# Reshaping a minibinder for a Corynebacterium AraC/XylS-type domain

A tyrosine near the end of the target chain meets two helices of the starting binder, offering a ring to pack against and a hydroxyl for hydrogen bonding. The target is an HTH araC/xylS-type domain-containing protein from a Corynebacterium species, and the binder is a 65-residue, three-helix miniprotein.

Target sequence, possibly a single domain: MGTPLLAFLQSQASIICAEVNLARQILALIEQRPIASNALALPSHPQAKRIAELLLANPGDDRTVKQFAELLHVSGRTIERAFLAETGLTLGQWRLKNRMESAAELFKTSDNISGVAARVGYMNVSAFGRVFKSHFSMTPGEYIERYAAAY

Starting binder: GPPPYLSPRERRRNKRLVKDLELPIEAVRKRKGFSKKKSTKKEVNEILKDESVRKFLEKIVRILQ

A model of the two together, with the target as the first chain:
Amino acid sequence: MGTPLLAFLQSQASIICAEVNLARQILALIEQRPIASNALALPSHPQAKRIAELLLANPGDDRTVKQFAELLHVSGRTIERAFLAETGLTLGQWRLKNRMESAAELFKTSDNISGVAARVGYMNVSAFGRVFKSHFSMTPGEYIERYAAAY
Amino acid sequence: GPPPYLSPRERRRNKRLVKDLELPIEAVRKRKGFSKKKSTKKEVNEILKDESVRKFLEKIVRILQ
């Protein structure tokens, strides 16, 4: 995660060092670069890609690797190997990252923490809050106040 | 081309991200004895390699997604 981002930023060191405020210039460069290269990767294996698409459409989907394997007529081993090899994440890790990033996107237009938690698959708001804080290094409330829009 | 238009919300978010990213950058500068003034390319590369800076950059990517 971030090896392509690190390489890109290093290639721009001349631009970065031209500014006194390095953080401002680094953020500007990240804003210009497509997020997909430094965020949630999609597997290219057809069945694993289908699973990723289902999870993107419904982050709350909690089907196990076994249930997806049965649905798509492939082995669970094939699915997990494809996710790990092509995204660097197990299916479970990929799901968690997708849920957290989907929650952050939803917070752009909603401050309903329990509603967003439920929508991304967490019936327990405290559990959601702990995972969110682990992922973003701040609580959902801090995230909304600091980084998300308010009406 | 011109930079993308940012909404007022996105501008406020970005100002906070800049301030939060300044913290690990300044910590590296202090640890490495780098000047607080204009950095060299070598110093920038050292800053970008630092683990605390890299972890925050990954966080920024997650937030901007």
């Amino acid at each position: 995660m971030g090896t392509p981002l690190l390489a890109f930023l290093q290639s721009q060191a001349s631009i970065i060092c031209a500014e006194v405020n390095l953080a401002r210039q680094i953020l500007a460069l990240i804003e210009q670069r497509p997020i997909a290269s430094n965020a949630l990767a999609l597997p290219s294996h057809p069945q694993a890609k289908r699973i990723a698409e289902l999870l993107l459409a419904n982050p709350g989907d909690d089907r196990t690797v076994k249930q997806f394997a049965e649905l798509l007529h492939v082995s669970g081993r094939t699915i997990e190997r494809a996710f790990l090899a092509e995204t660097g994440l197990t299916l479970g890790q990929w799901r968690l990252k997708n849920r957290m990033e989907s929650a952050a996107e939803l917070f752009k237009t909603s401050d309903n923490i329990s509603g967003v938690a439920a929508r991304v698959g967490y019936m327990n708001v405290s559990a959601f809050g702990r995972v969110f804080k682990s992922h973003f290094s701040m609580t959902p409330g801090e995230y909304i106040e600091r980084y998300a829009a308010a009406y | 081309g011109p930079p993308p238009y940012l909404s007022p919300r996105e501008r406020r978010r970005n100002k906070r991200l800049v301030k939060d990213l300044e913290l690990p950058i300044e910590a590296v500068r202090k640890r490495k004895g780098f000047s607080k003034k204009k950095s060299t390319k070598k110093e920038v590369n050292e800053i970008l390699k630092d683990e605390s800076v890299r972890k925050f950059l990954e966080k920024i990517v997650r937030i901007l997604q």

All structures and binding outcomes here are computed, not measured. Each mutant is made from the current lead, initially the starting binder, and compared with it. Substitutions are always in the binder.

## Leu48Ser

Leu48, in helix 2, rests on target Leu9 and Gln10. Which direction does binding move with Leu48Ser?

Prediction: Downward. No reliable pose emerges. Serine is probably too small and polar to cover target Leu9.

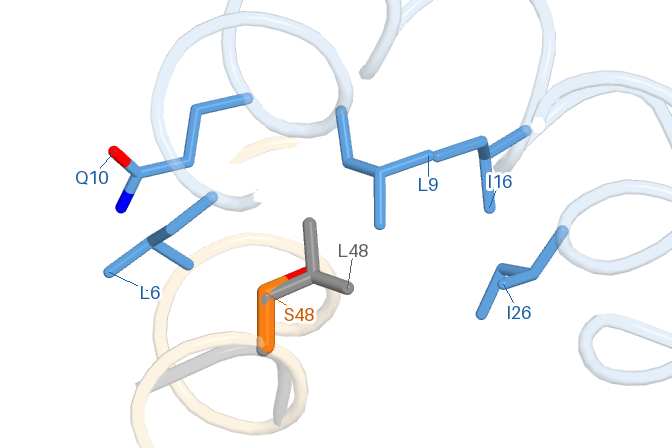
Leu48Ser laid onto the earlier pose near target Leu9 and Gln10, with the old side chain gray, the new one orange and target residues blue. Each close-up shows one of several predicted models, with close polar atoms joined by dashes; the text goes by what most predictions agree on, which may be fewer bonds.

## Leu17Tyr

Leu17, in helix 1, touches target Leu27 and Tyr147. What happens to affinity when Leu17Tyr is introduced?

Prediction: Affinity falls. Tyr17 keeps Leu27 but loses Tyr147, and binder Asn14 also leaves Leu27. The larger ring seems to fit this space less well.

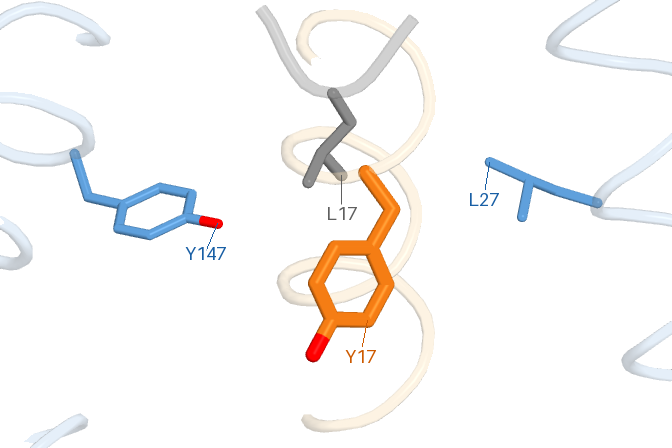
Leu17Tyr with target Leu27 and Tyr147.

## Arg16Phe and Lys49Gln

Arg16, in helix 1, lies against target Arg146 and Tyr147, while Lys49, in helix 2, grazes Gln10. Do Arg16Phe and Lys49Gln make this a weaker binder?

Prediction: Not weaker; stronger, in fact, and this becomes the current lead. Phe16 contacts Arg146 alone, Gln49 still grazes Gln10, and binder Arg9 gains a hydrogen bond to the backbone of target Ala148. Removing a positive charge beside Arg146 may help, but neither substitution is tested separately.

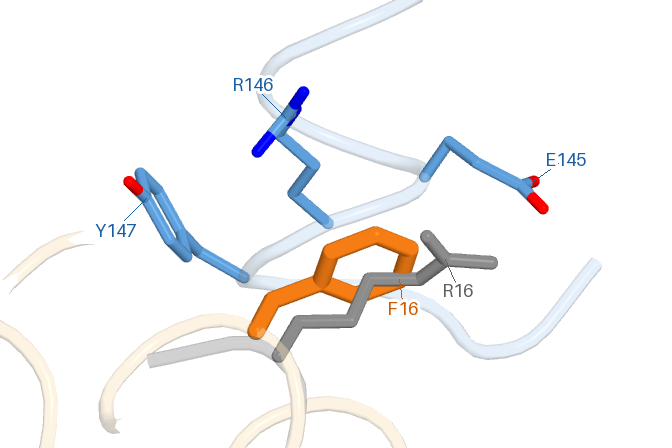
Arg16Phe with target Glu145, Arg146 and Tyr147.

## Asp20Ala and Glu58Asp

Asp20, in helix 1, forms a salt bridge with target Arg146 and a hydrogen bond with Tyr147. Glu58, in helix 3, hydrogen-bonds to target Thr3. With Asp20Ala and Glu58Asp, is binding tightened or loosened?

Prediction: Loosened, by the look of it. Neither new residue holds a steady contact, and the binder shifts. Alanine has no polar group and aspartate has less reach, so either could contribute.

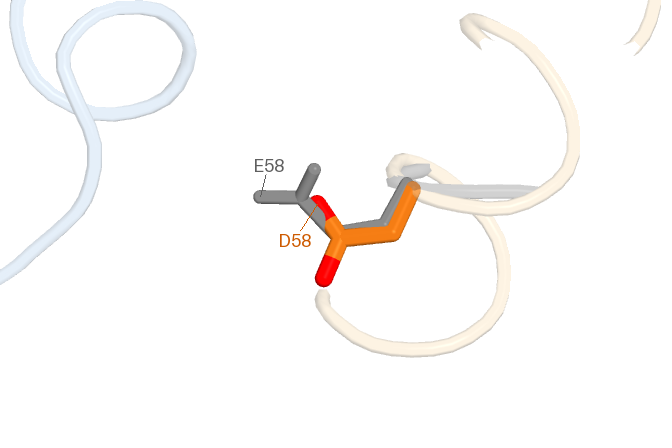
Glu58Asp, with the old binder laid onto the new pose and no target residue close enough to draw.

## Ile25Pro and Lys41Gln

Ile25, in helix 1, covers target Leu22 and Ala23, and Lys41, in helix 2, touches Ala13. Which way does binding move with Ile25Pro and Lys41Gln?

Prediction: Steeply downward. The model cannot place the binder with confidence. Proline may distort helix 1, though Gln41 could share the blame.

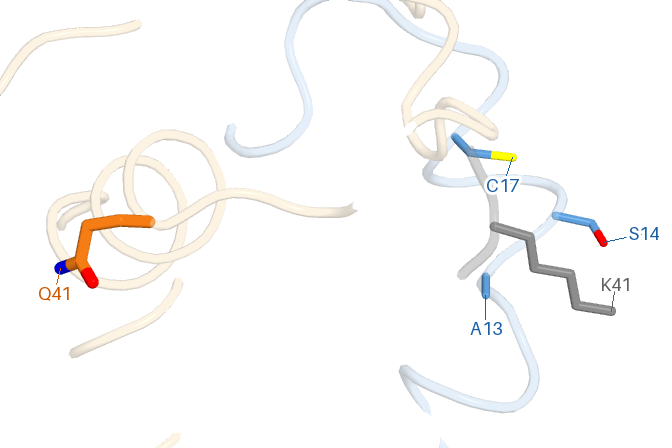
Lys41Gln laid onto the earlier pose near target Ala13, Ser14 and Cys17.

## Lys59Leu

Lys59, in helix 3, only brushes target Phe136 in the current lead. What happens to affinity with Lys59Leu?

Prediction: Affinity rises, and this mutant becomes the current lead. Leu59 settles against Phe136, and binder Phe16 gains contact with target Tyr147. An uncharged, branched side chain likely suits this aromatic patch better.

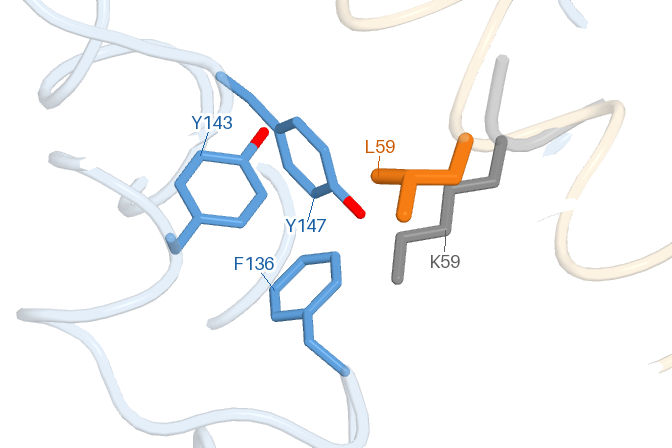
Lys59Leu with target Phe136, Tyr143 and Tyr147.

## Ile25Val and Leu48Phe

Ile25 sits on target Leu22 and Ala23, and Leu48 on Leu9 and Gln10. Might Ile25Val with Leu48Phe weaken binding?

Prediction: Yes, greatly. No dependable pose is found. Valine may leave a gap, or phenylalanine may crowd its neighbors.

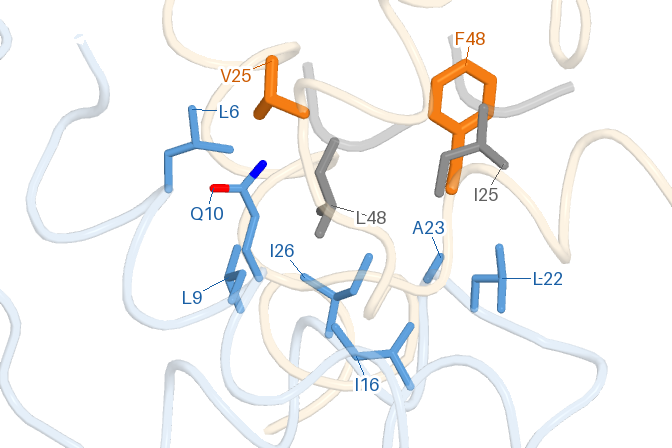
Leu48Phe and Ile25Val laid onto the earlier pose near target Leu9, Gln10, Leu22 and Ala23.

## Ile60Tyr

Ile60, in helix 3, meets target Ile30. Does Ile60Tyr tighten or loosen binding?

Prediction: It appears to loosen it. Tyr60 touches Leu27, Ile30 and Glu31, and hydrogen-bonds to Glu31. However, binder Arg12, Asn14 and Phe16 each lose a contact, so the ring may win its place at the expense of helix 1.

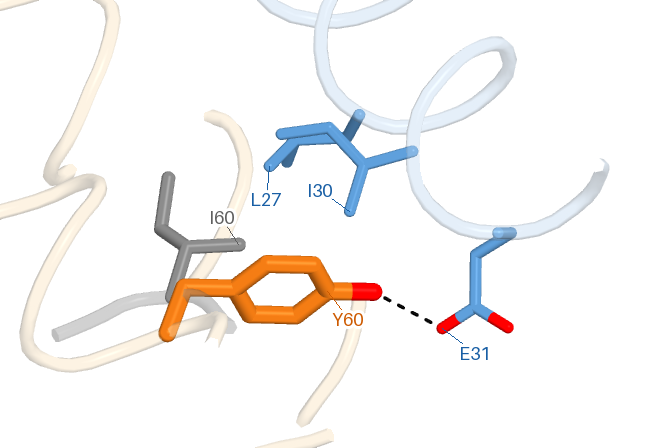
Ile60Tyr with target Leu27, Ile30 and Glu31.

## Asp20Ser

Asp20 bonds to both target Arg146 and Tyr147. Which direction does binding move with Asp20Ser?

Prediction: Sharply downward. Ser20 finds no steady partner, the binder shifts, and its Arg12, Arg13 and Phe16 lose contacts on target residues 145 to 147. Serine, like alanine, lacks the carboxylate that appears to anchor helix 1 here.

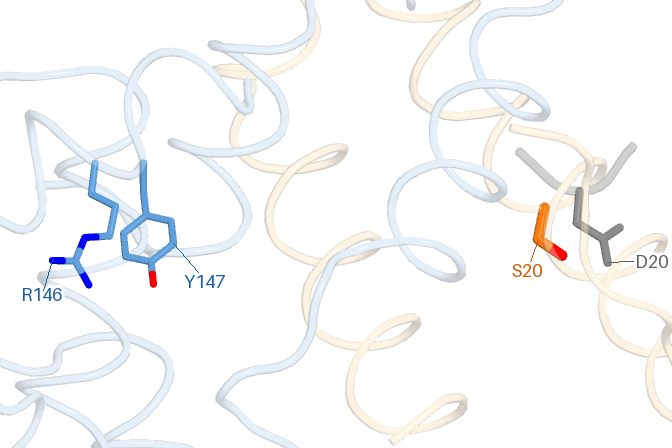
Asp20Ser with target Arg146 and Tyr147.

## Phe56Gly and Leu64Asn

In helix 3, Phe56 leans on target Tyr147, while Leu64 skims Leu27, Ile30 and Glu31. What happens to affinity when Phe56Gly and Leu64Asn are introduced?

Prediction: Affinity falls a long way. Gly56 has no lasting contact, Asn64 skims only Leu27 and Glu31, and binder Leu59 leaves target Phe136. Both substitutions remove hydrophobic surface, and glycine may also destabilize the helix.

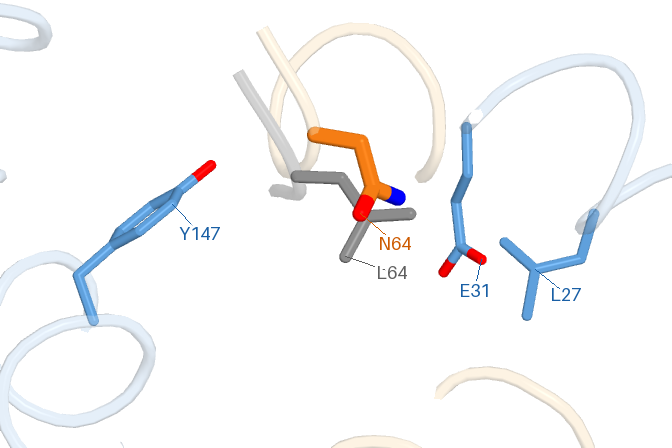
Leu64Asn near target Leu27, Glu31 and Tyr147, with the old binder laid onto the new pose.

## Leu17Asn and Lys38Trp

Leu17 spans target Leu27 and Tyr147, and Lys38, in a loop, touches Ala18. Would Leu17Asn and Lys38Trp make a weaker binder?

Prediction: Yes, a much weaker one. Asn17 holds neither partner, Trp38 lands on target Val20, and the pose changes. Losing the hydrophobic link at 17 is a plausible cause, though tryptophan may contribute.

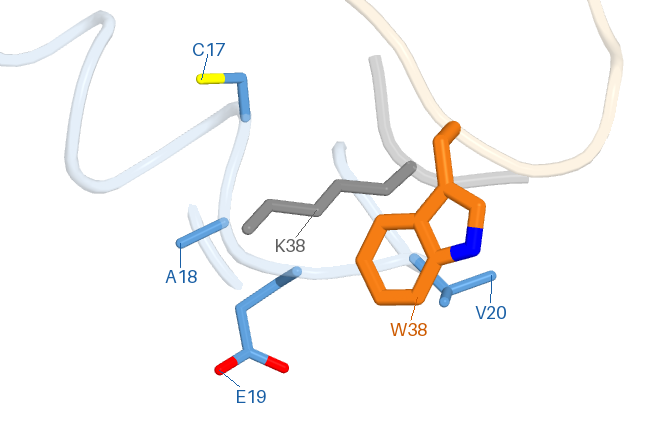
Lys38Trp near target Ala18 and Val20, with the old binder laid onto the new pose.

## Arg13Asp and Leu57Glu

Arg13, in helix 1, lies on target Tyr147, and Leu57, in helix 3, on Leu9. With Arg13Asp and Leu57Glu, is binding tightened or loosened?

Prediction: Greatly loosened, it seems. No trustworthy pose results. Glu57 would bring charge to a hydrophobic patch, and Asp13 may be too short to reach Tyr147.

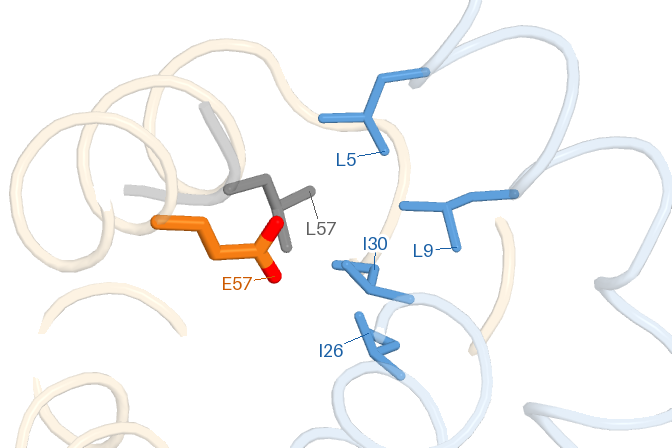
Leu57Glu laid onto the earlier pose near target Leu5, Leu9, Ile26 and Ile30.

## Asn14Leu and Leu48Phe

Asn14, in helix 1, touches target Leu27 and hydrogen-bonds to Glu31, while Leu48 covers Leu9 and Gln10. Where does binding move with Asn14Leu and Leu48Phe?

Prediction: Far downward. The binder's placement is uncertain. Leucine's side chain cannot make that hydrogen bond. Both Phe48 mutants fare poorly, which suggests crowding, but each carries a second substitution.

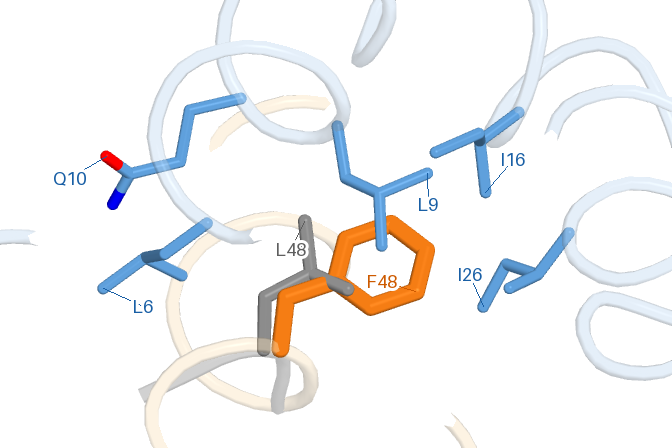
Leu48Phe laid onto the earlier pose near target Leu6, Leu9 and Gln10.

## Asn14Tyr and Leu21Ile

Asn14 contacts target Leu27 and Glu31, and Leu21, also in helix 1, rests on Ala23 and Ile26. What do Asn14Tyr and Leu21Ile do to affinity?

Prediction: Affinity drops steeply. Tyr14 keeps Leu27 but loses the Glu31 hydrogen bond, Ile21 trades Ile26 for Leu27, and binder Val18 comes off Leu27. The lost bond or the altered side-chain shapes may unsettle helix 1.

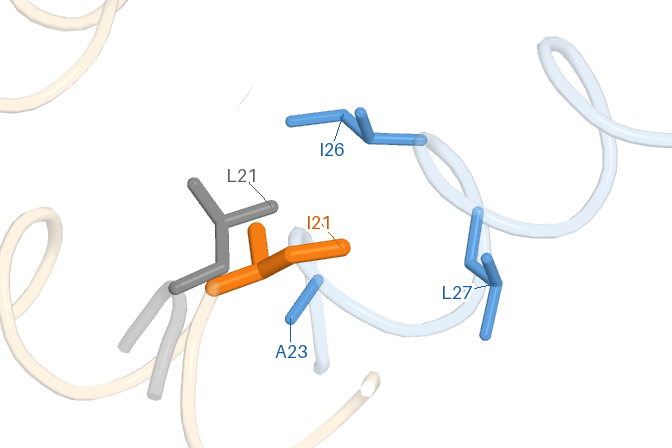
Leu21Ile with target Ala23, Ile26 and Leu27.

## Arg62Ile and Ile63Val

In helix 3, Arg62 forms a salt bridge with target Glu101, a hydrogen bond with Ser37 and a backbone hydrogen bond with Lys108. Ile63 touches target Tyr147. Do Arg62Ile and Ile63Val weaken binding?

Prediction: No, they strengthen it, and both join the current lead. Ile62 rests on Glu101 and Phe136 and keeps the backbone bond, while Val63 touches Tyr143 and Tyr147. Binder Glu58 gains a salt bridge with target Lys97. Closer packing on the aromatic patch may outweigh arginine's lost bonds, though the credit cannot be divided.

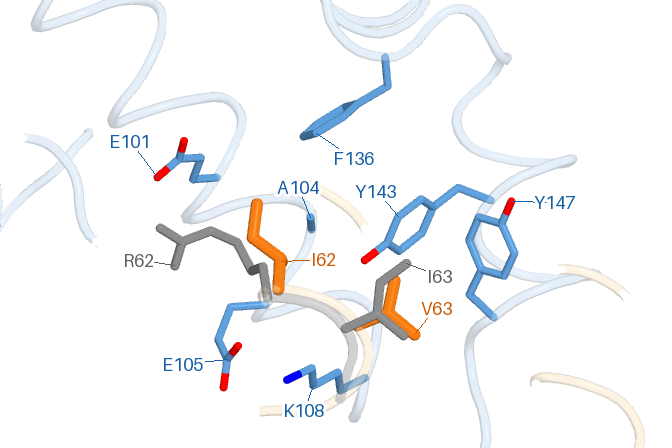
Arg62Ile and Ile63Val with target Glu101, Lys108, Phe136, Tyr143 and Tyr147.

## Glu58Asn and Leu59Lys

Glu58 now pairs with target Lys97, though close to the like-charged Glu101, and Leu59 covers Phe136 and Tyr143. With Glu58Asn and Leu59Lys, is binding tightened or loosened?

Prediction: Loosened, apparently. Asn58 has no steady partner. Lys59 touches Phe136 and hydrogen-bonds to its backbone but loses Tyr143. This fits the earlier preference for leucine, though the missing salt bridge may also matter.

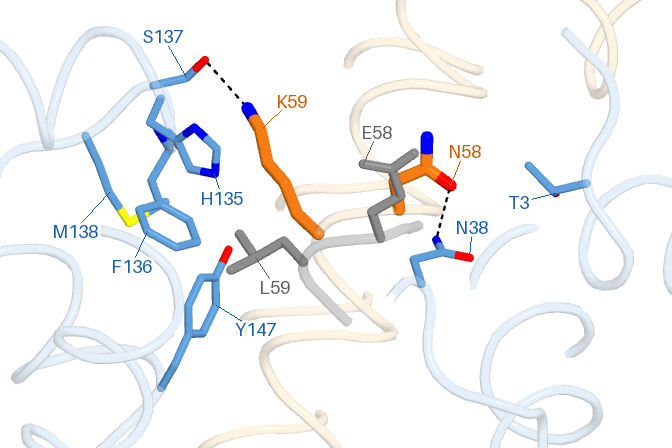
Leu59Lys and Glu58Asn with target residues including His135, Phe136 and Ser137.

## Leu21Arg and Lys41Phe

Leu21 sits on target Ala23 and Ile26, and Lys41 on Ala13. Which direction does binding move with Leu21Arg and Lys41Phe?

Prediction: Strongly downward. The model settles on no convincing pose. Arginine probably suits the nonpolar patch poorly, while the part played by Phe41 is unknown.

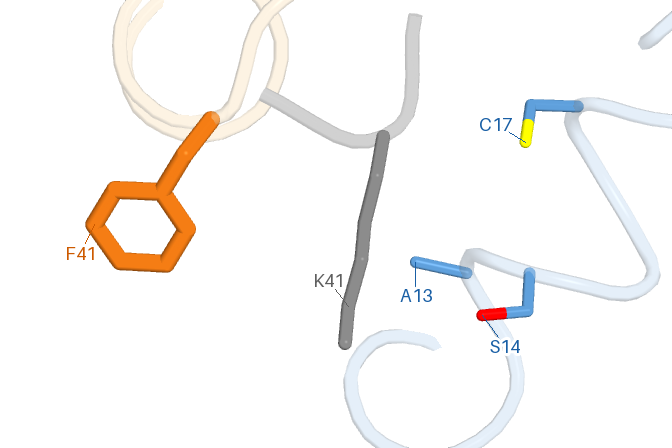
Lys41Phe laid onto the earlier pose near target Ala13, Ser14 and Cys17.

## The final design

The best design carries Arg16Phe, Lys49Gln, Lys59Leu, Arg62Ile and Ile63Val. It is predicted to bind far better than the starting binder, with a confidently modelled interface.

Final binder: GPPPYLSPRERRRNKFLVKDLELPIEAVRKRKGFSKKKSTKKEVNEILQDESVRKFLELIVIVLQ

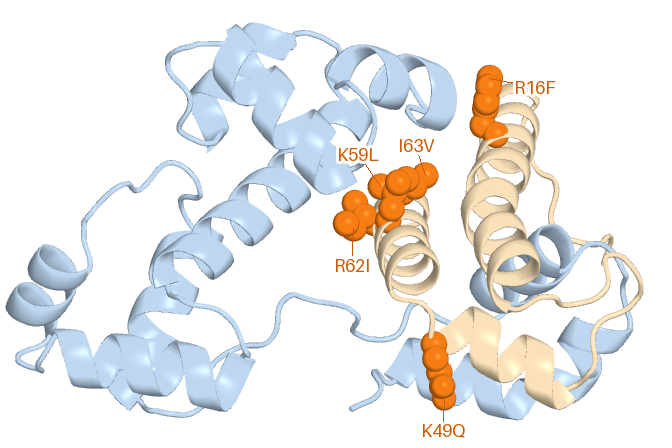
The final complex, with the target pale blue, the binder pale orange and side chains that differ from the start as orange spheres.

## What does this target want from a binder?

The predictions favor compact hydrophobic side chains on the aromatic patch of target Phe136, Tyr143 and Tyr147, supplied by binder Leu59, Ile62 and Val63. Phe16 and Phe56 add rings against Tyr147. The clearest polar preference is binder Asp20, bonded to target Arg146 and Tyr147. Binder Asn14 and Glu58, facing target Glu31 and Lys97, also look worth keeping, though they change only in double mutants.

Across target Leu9, Leu22, Ala23, Ile26, Leu27 and Ile30, the predictions favor the binder's existing aliphatic residues: Leu17, Leu21, Ile25, Leu48, Leu57 and Ile60. They disfavor tyrosine at 17 or 60, serine at 48 and loss of the carboxylate at 20. Paired substitutions also caution against phenylalanine at 48, charge at 21 or 57, and proline or glycine at the helical contacts 25 and 56.